A histidine, set just after a proline and a leucine in one of the target's loops, was the most distinctive residue of this site. The target was a Sphingomonas protein annotated as the ferredoxin subunit of a nitrite reductase or a ring-hydroxylating dioxygenase, and the binder was a helical miniprotein of 74 residues. All structures were computed, and each effect reflects a model's assessment of the interface rather than a measurement.

Target sequence: MASTFHRAAGADQVAEGGSLGVVVAGWPVLLARVEGRLHATIDRCTHAASELSTGRIRRGAVMCPLHGARFELASGRCLGGSYPSLMVFEVREDGAGGIEVAVPDEAPGPEHLPVRPRT

Starting binder sequence: DEEERLLEKIIEEIREKFSERAVKAFLAFIREWFGGESEHALNFLKYVLSIGVERWMENNKEELEEDYREEYGQ

Computed backbone of the complex, before any changes:
């Protein structure tokens, strides 16, 4: 499926070892910076559909804060378990202080959206 | 309190089926990944028990060794 780059955040909004959850053309995206490299994945745990952007990042993996499922940021692969892989998106800095993420041109379906507690 | 009870149950099984080194690795994992967030730690402990402590330890062996090395330098 074709994807298009969109501005997702300012480069200074994603510190080394940190992450940021953003919505890019309707897609929930987790941005993270690890050892100077940016990564972008879907911001939805494949186990319980929770947002991953509130989880801890270590050694190139993000851990879902709800049940501790861990995913490798570079590949989306589940570590230490068998949950489905995360979608991974292309990400780049634009040279003007912005971060761009390529997300599919189609709008996300319900299966791509996280479940948020209302209160 | 419940967290302490579940943790003690898990640690006892790790000590019996693996080693004291494995117990230290498990505790290091919790400290490094949860950073003292007790609500998340409790949910994690329940998850470990639901899978089975022995199975969880085997599935996460490489990460446990890495956390041990980072904390204890070995």
């Amino acid at each position: 499926m074709a994807s298009t780059f969109h501005r997702a955040a300012g480069a200074d909004q994603v510190a080394e070892g940190g992450s940021l959850g953003v919505v890019v053309a309707g897609w929930p995206v987790l941005l993270a910076r690890v050892e100077g490299r940016l990564h972008a994945t879907i911001d939805r745990c494949t186990h319980a559909a929770s947002e991953l952007s509130t989880g801890r990042i270590r050694r190139g993996a993000v851990m879902c804060p709800l049940h501790g499922a861990r995913f490798e940021l570079a590949s989306g692969r589940c570590l230490g378990g068998s949950y489905p892989s995360l979608m991974v998106f292309e990400v780049r800095e634009d040279g003007a202080g912005g971060i761009e993420v390529a997300v599919p041109d189609e709008a996300p379906g319900p299966e791509h959206l996280p479940v948020r507690p209302r209160t | 309190d419940e967290e302490e009870r579940l943790l003690e149950k898990i640690i006892e099984e790790i000590r019996e089926k693996f080693s004291e080194r494995a117990v230290k690795a498990f505790l290091a994992f919790i400290r490094e990944w949860f950073g003292g967030e007790s609500e998340h730690a409790l949910n994690f402990l329940k998850y470990v028990l639901s899978i089975g402590v022995e199975r969880w330890m085997e599935n996460n062996k490489e990460e446990l060794e890495e956390d041990y090395r980072e904390e204890y330098g070995q």

The starting binder could not be placed reliably on the target. Each trial was compared with the parent sequence, the best design up to that point.

## Trial 1: positions 34 and 59

Mutating F to E at position 34 and N to Q at position 59 gave a poorer predicted binder. Neither design had a dependable pose, so contacts could not explain the difference. The parent sequence was kept.

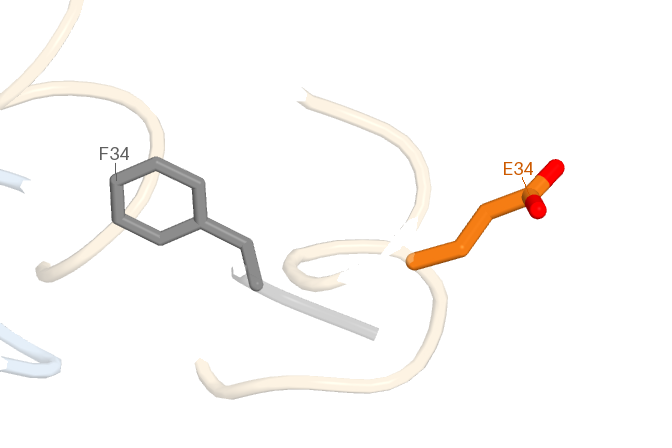
F to E at position 34, with the old binder laid onto the new pose and no target residue near enough to draw; close-ups show old side chains gray, new ones orange and target residues blue. These views use one predicted model apiece and draw its polar contacts as dashes; only those that persist from model to model count as bonds in the text.

## Trial 2: position 29

F to Y at position 29 was predicted to be neutral. It added a hydroxyl to a ring on helix 2, but the binder's placement remained uncertain, and the mutation was not retained.

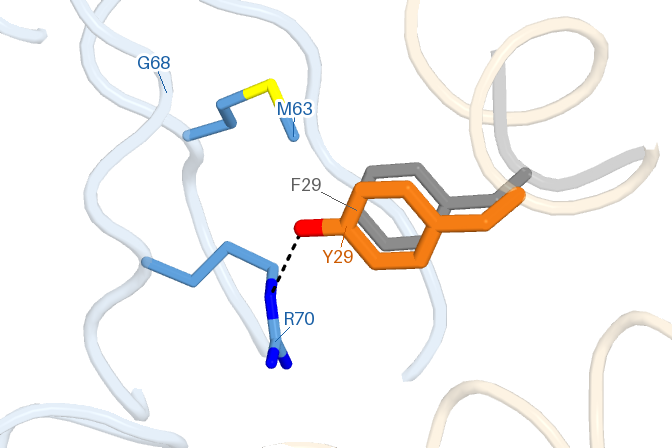
F to Y at position 29, with target M63, G68 and R70.

## Trial 3: positions 32, 47 and 73

Together, E to A at position 32, Y to E at position 47 and G to E at position 73 were predicted to stabilize the complex greatly. A credible pose emerged. On helix 2, binder A32 lay against target R58 and formed a backbone hydrogen bond with target R56. On helix 3, binder E47 hydrogen-bonded to target Y83, while the binder's E73, in a loop, made no consistent contact. This trial could not apportion the credit, and all three mutations entered the parent sequence.

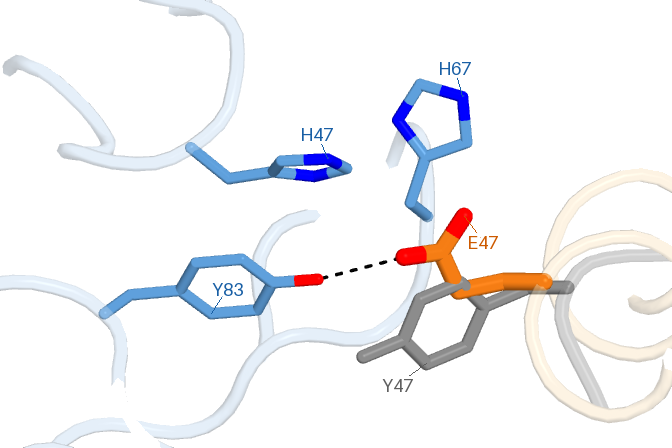
Y to E at position 47, with target H47, H67 and Y83.

## Trial 4: position 40

H to L at position 40 came out far behind in the prediction and was discarded. The helix 3 histidine had made no persistent target contact, yet with leucine the pose became unreliable. The contacts did not explain this, though losing a polar ring able to hydrogen-bond may have mattered.

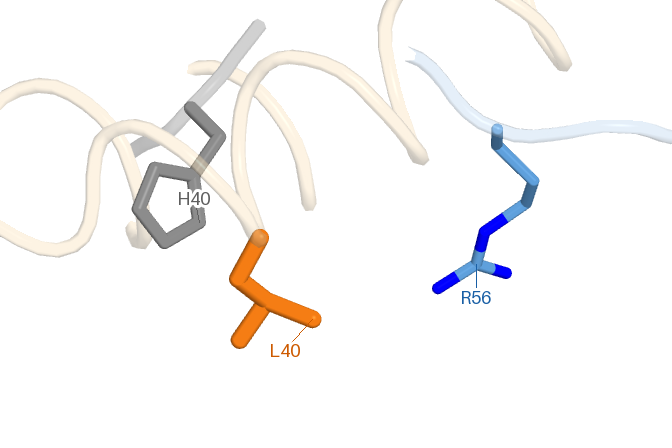
H to L at position 40, laid onto the earlier design's pose, with target R56.

## Trial 5: positions 32 and 44

A to W at position 32 with F to L at position 44 was predicted to be strongly deleterious. Binder A32 had sat against target R56 and R58, and binder F44 against target H67, but the variant had no trustworthy pose. Tryptophan may have crowded the arginines, or leucine may have been a poor substitute for a flat ring beside the histidine. Neither was kept.

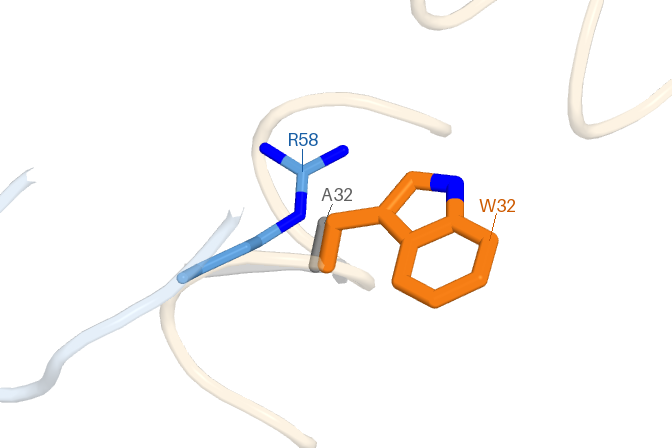
A to W at position 32, with target R58.

## Trial 6: position 66

E to D at position 66 came out level in the prediction. The helix 4 glutamate had rested against target R59 and formed a salt bridge with it, whereas the shorter aspartate gave a backbone hydrogen bond to that arginine. This particular salt bridge appeared dispensable, but the parent sequence stayed unchanged.

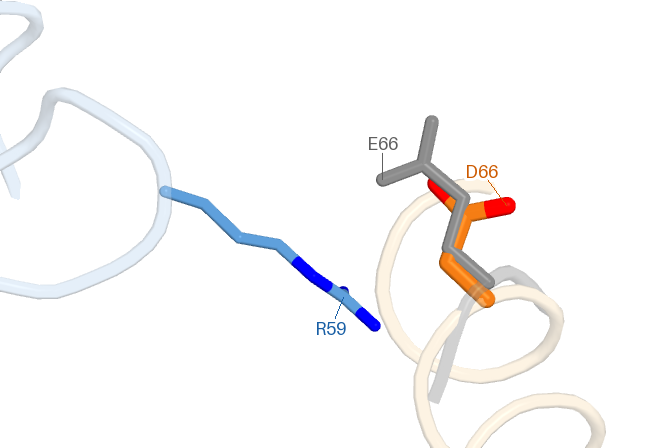
E to D at position 66, with target R59.

## Trial 7: positions 3, 30 and 47

E to I at position 3, I to V at position 30 and E to Y at position 47 were together expected to reduce affinity sharply. Binder positions 3 and 30 made no lasting target contact before or after. Binder Y47 kept the hydrogen bond to target Y83 and added packing with target H47 and H67.

Elsewhere, binder G35 gained a backbone hydrogen bond to target R56, and binder E63 a salt bridge to target R59, but binder W33 left target A61 and binder N60 left target G80. This suggested a shift across the interface. The set was dropped.

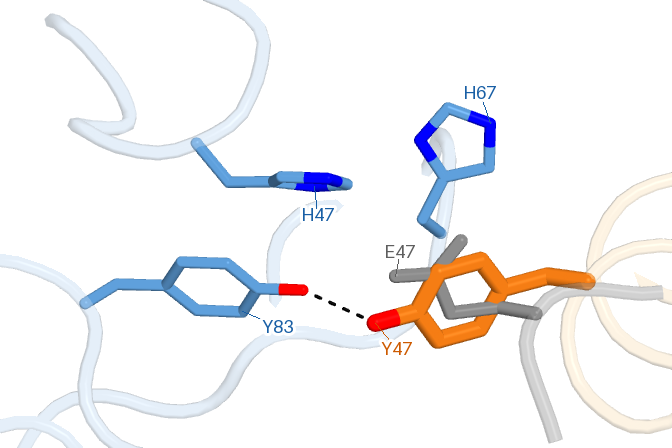
E to Y at position 47, with target H47, H67 and Y83.

## Trial 8: positions 37 and 47

E to P at position 37 with E to Y at position 47 made a much poorer predicted binder, and was not adopted. The binder's loop position 37 stayed clear of the target, while its Y47 touched target H67 and hydrogen-bonded to target Y83. The backbone hydrogen bond to target R56 moved from binder A32 to F34, and binder N60 again lost its hydrogen bond to target G80. Suspicion fell on the tyrosine, although proline could also have distorted the loop.

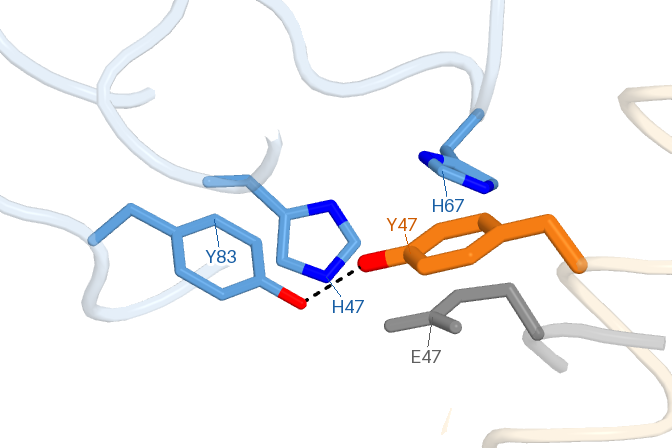
E to Y at position 47, with target H47, H67 and Y83.

## Trial 9: positions 29, 32 and 41

Combining F to Y at position 29, A to E at position 32 and A to I at position 41 was predicted to destabilize the complex. Binder Y29 gained a hydrogen bond to target R70 but lost touch with target M63, and position 41 remained outside the interface. Binder E32 kept the alanine's contacts and added a salt bridge to target R59.

Meanwhile, binder E63 and D67 lost their salt bridges to target R58, and binder E66 lost its bridge to target R59. The new acid may have competed with helix 4 for these arginines. The parent sequence stood.

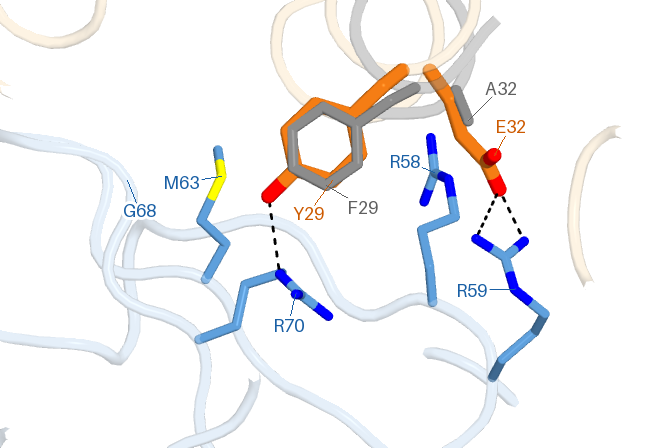
A to E at position 32 and F to Y at position 29, with target R58, R59, M63, G68 and R70.

## Trial 10: position 29

On its own, F to Y at position 29 was predicted to be beneficial and joined the parent sequence. Phenylalanine had lain against target M63 and R70; tyrosine kept the R70 packing and added a hydrogen bond to it, plausibly the source of the gain. Binder E63 also replaced E66 in pairing with target R59.

The same mutation had been neutral in trial 2, perhaps because the hydroxyl needed a settled pose to find its partner. The setback in trial 9 now pointed to position 32, position 41 or both.

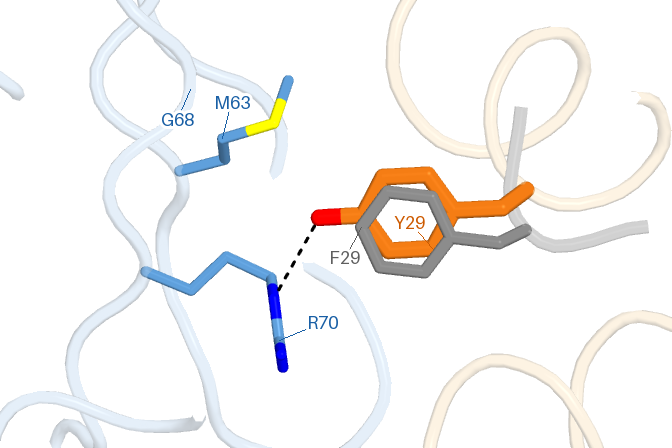
F to Y at position 29, with target M63, G68 and R70.

## Trial 11: positions 31 and 44

R to M at position 31 with F to R at position 44 was predicted to destabilize the complex severely, and was rejected. Binder R31 had only grazed target R56, whereas binder F44 had leaned on target H67. The variant could not be placed with confidence. Trading that ring for a positive charge near an arginine-rich surface seemed the likelier cause, but was not tested alone.

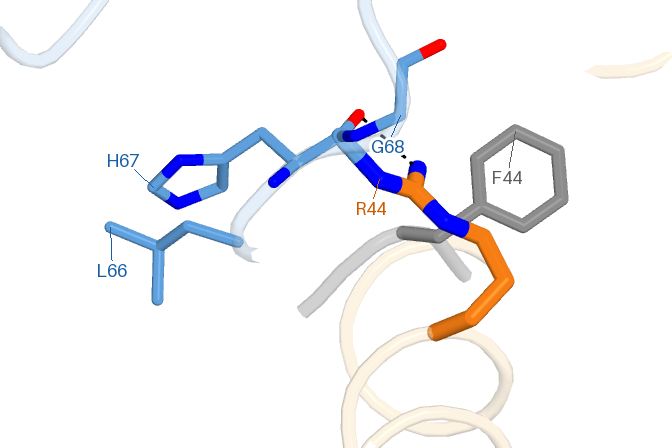
F to R at position 44, with target L66, H67 and G68.

## Trial 12: position 34

F to I at position 34 came out behind in the prediction. The binder's phenylalanine had packed against target M63, and isoleucine did not. Binder I34 and R31 gained backbone hydrogen bonds to target R56, but binder W33 lost its packing there and binder E63 its salt bridge to target R58. Methionine sulfur interacts favorably with aromatic rings, which may explain the preference for phenylalanine, and F34 was kept.

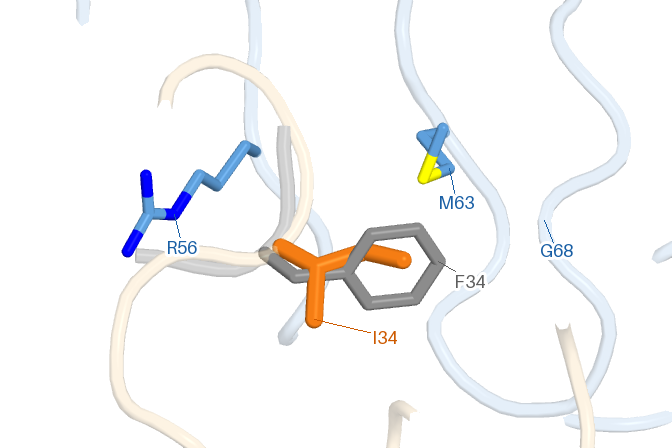
F to I at position 34, with target R56, M63 and G68.

## Trial 13: positions 59 and 66

N to D at position 59 with E to L at position 66 was expected to enhance affinity, and both were carried forward. Binder N59 had rested on target G80, which the aspartate only brushed. Binder E66 had by now been making only glancing contact with target R59, and leucine settled against it. Arginine's aliphatic stem can suit a hydrophobic neighbor, while the aspartate added charge complementary to this basic site. Either could have supplied the gain.

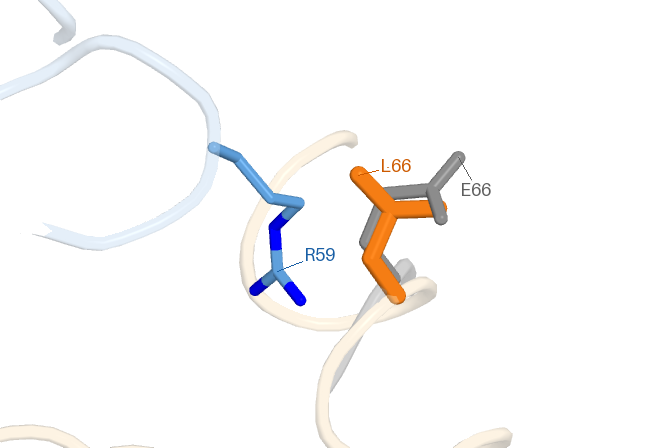
E to L at position 66, with target R59.

## Trial 14: position 63

E to P at position 63 was predicted to be deleterious and was set aside. The binder's glutamate had formed salt bridges with target R58, R59 and R70, while proline kept only the packing against R70. Binder A32 gained contact with target R58, and binder Y29 lost contact with target M63. Removing the charge probably hurt, and proline may also have strained helix 4.

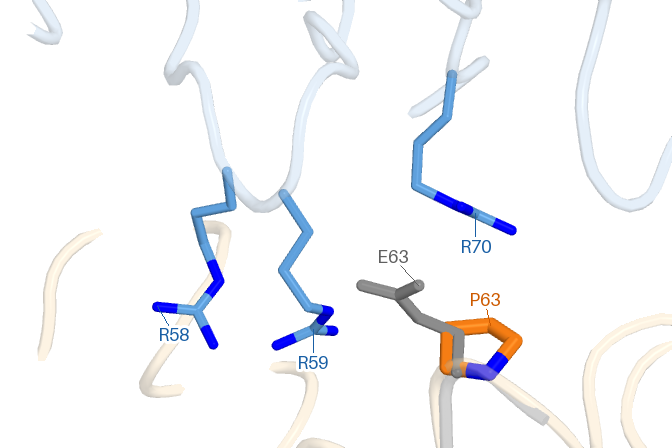
E to P at position 63, with target R58, R59 and R70.

## Trial 15: positions 44, 47 and 63

F to I at position 44, E to Q at position 47 and E to A at position 63 together came out far behind in the prediction. They altered the binder residues that had engaged target H67, Y83 and the arginine cluster, respectively, and no reliable pose remained. No single mutation could be blamed, and none was retained.

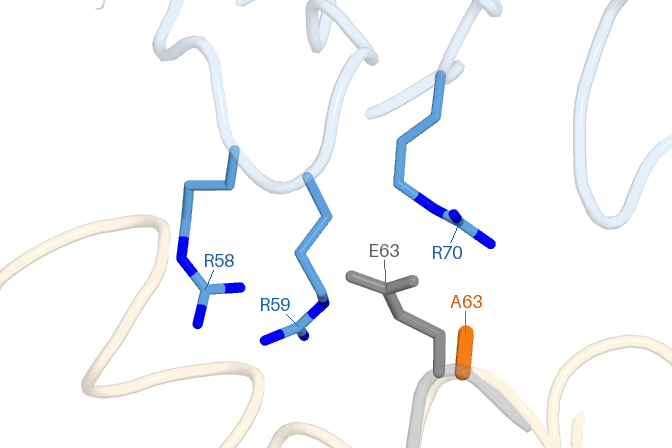
E to A at position 63, laid onto the earlier design's pose, with target R58, R59 and R70.

## Trial 16: positions 39, 51 and 70

E to W at position 39, I to G at position 51 and E to I at position 70 yielded a poorer predicted binder. Binder W39 reached target G55 and P65, where the glutamate had made no steady contact, but binder H40 lost its packing against P65. Glycine at position 51 gave up a light touch on target Y83 and may have loosened helix 3. Isoleucine at position 70 replaced salt bridges to target R58 and R59 with marginal contact. These losses apparently outweighed the new packing, and the parent sequence was kept.

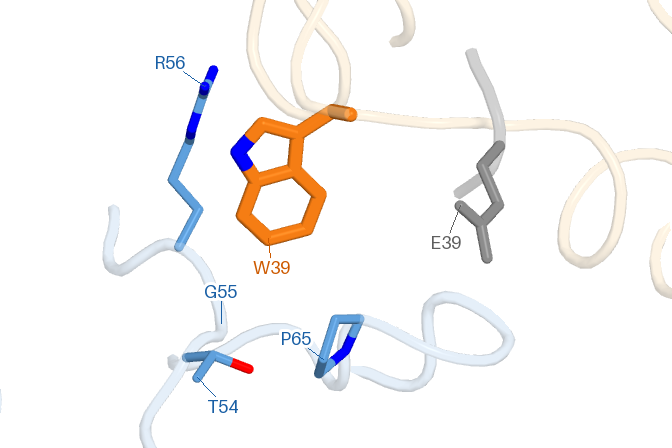
E to W at position 39, with the old binder laid onto the new pose, and target T54, G55, R56 and P65.

## Trial 17: position 61

K to A at position 61 was predicted to be neutral and was not taken up. Neither side chain engaged the target consistently, suggesting that this helix 4 position contributed little to the interface.

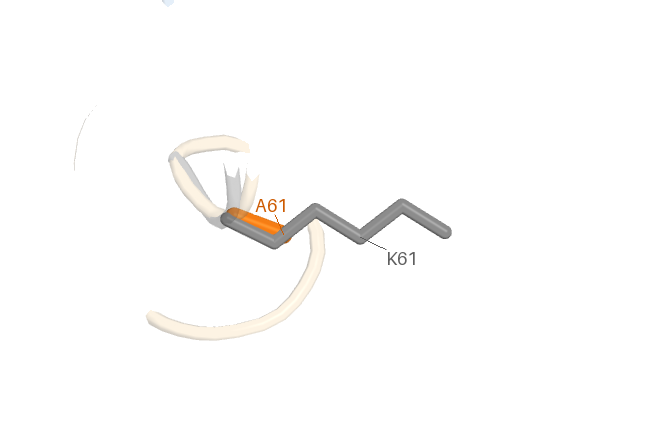
K to A at position 61, with no target residue near enough to draw.

## Trial 18: position 47

E to Y at position 47, alone, was expected to reduce affinity greatly, so the glutamate stayed. Tyrosine again preserved the hydrogen bond to target Y83 and packed against target H47 and H67. Binder A32 gained packing with target R58, and binder G35 a backbone hydrogen bond to target R56. However, binder Y29 lost its packing with target R70, binder W33 left target A61, and binder N60 lost its hydrogen bond to target G80, as in trials 7 and 8.

The bulky ring probably levered the binder out of its preferred seat, although the lost charge may also have counted. This implied that glutamate here had contributed substantially in trial 3.

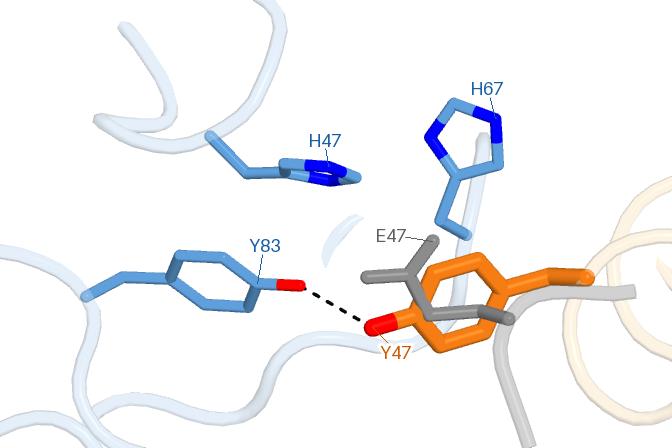
E to Y at position 47, with target H47, H67 and Y83.

## What the target wanted

The best design came from trial 13 and was a far better predicted binder than the start, with a confidently modelled interface. It carried the mutations Y29, A32, E47, D59, L66 and E73.

Final binder sequence: DEEERLLEKIIEEIREKFSERAVKAFLAYIRAWFGGESEHALNFLKEVLSIGVERWMEDNKEELELDYREEYEQ

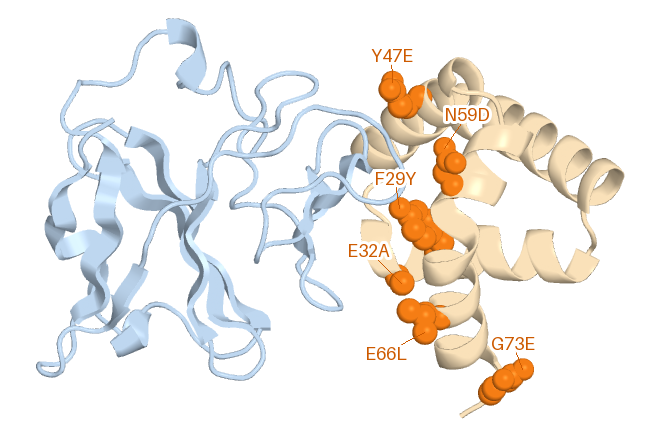
The final complex, with the target pale blue, the binder pale orange and side chains differing from the start as orange spheres.

On helix 2, the predictions favored aromatics: binder Y29 packing against target M63 and hydrogen-bonding to R70, binder F34 against target M63, and binder W33, never itself mutated, spanning target R56, R58, A61, M63 and R70. A small residue seemed to suit binder position 32, beside target R56.

On helix 3, they favored glutamate at position 47 for target Y83, and histidine at position 40, which in the final model packed against target P65 and hydrogen-bonded to its backbone. Binder N43 bonded to the backbone of target L66. Binder F44 met target H67 and appeared worth keeping, though it was only ever replaced alongside other mutations.

On helix 4, they favored acids facing the arginines. Binder E63, D67 and E70 paired with target R58 and R59, and E63 also with target R70. Binder L66 offered a hydrophobic surface to target R59, and binder N60 hydrogen-bonded to target R70 and the backbone of G80.

The predictions disfavored tyrosine at binder position 47, leucine at 40, isoleucine at 34 and proline at 63. Above all, they argued against adding local contacts at the expense of those already holding the rest of the interface.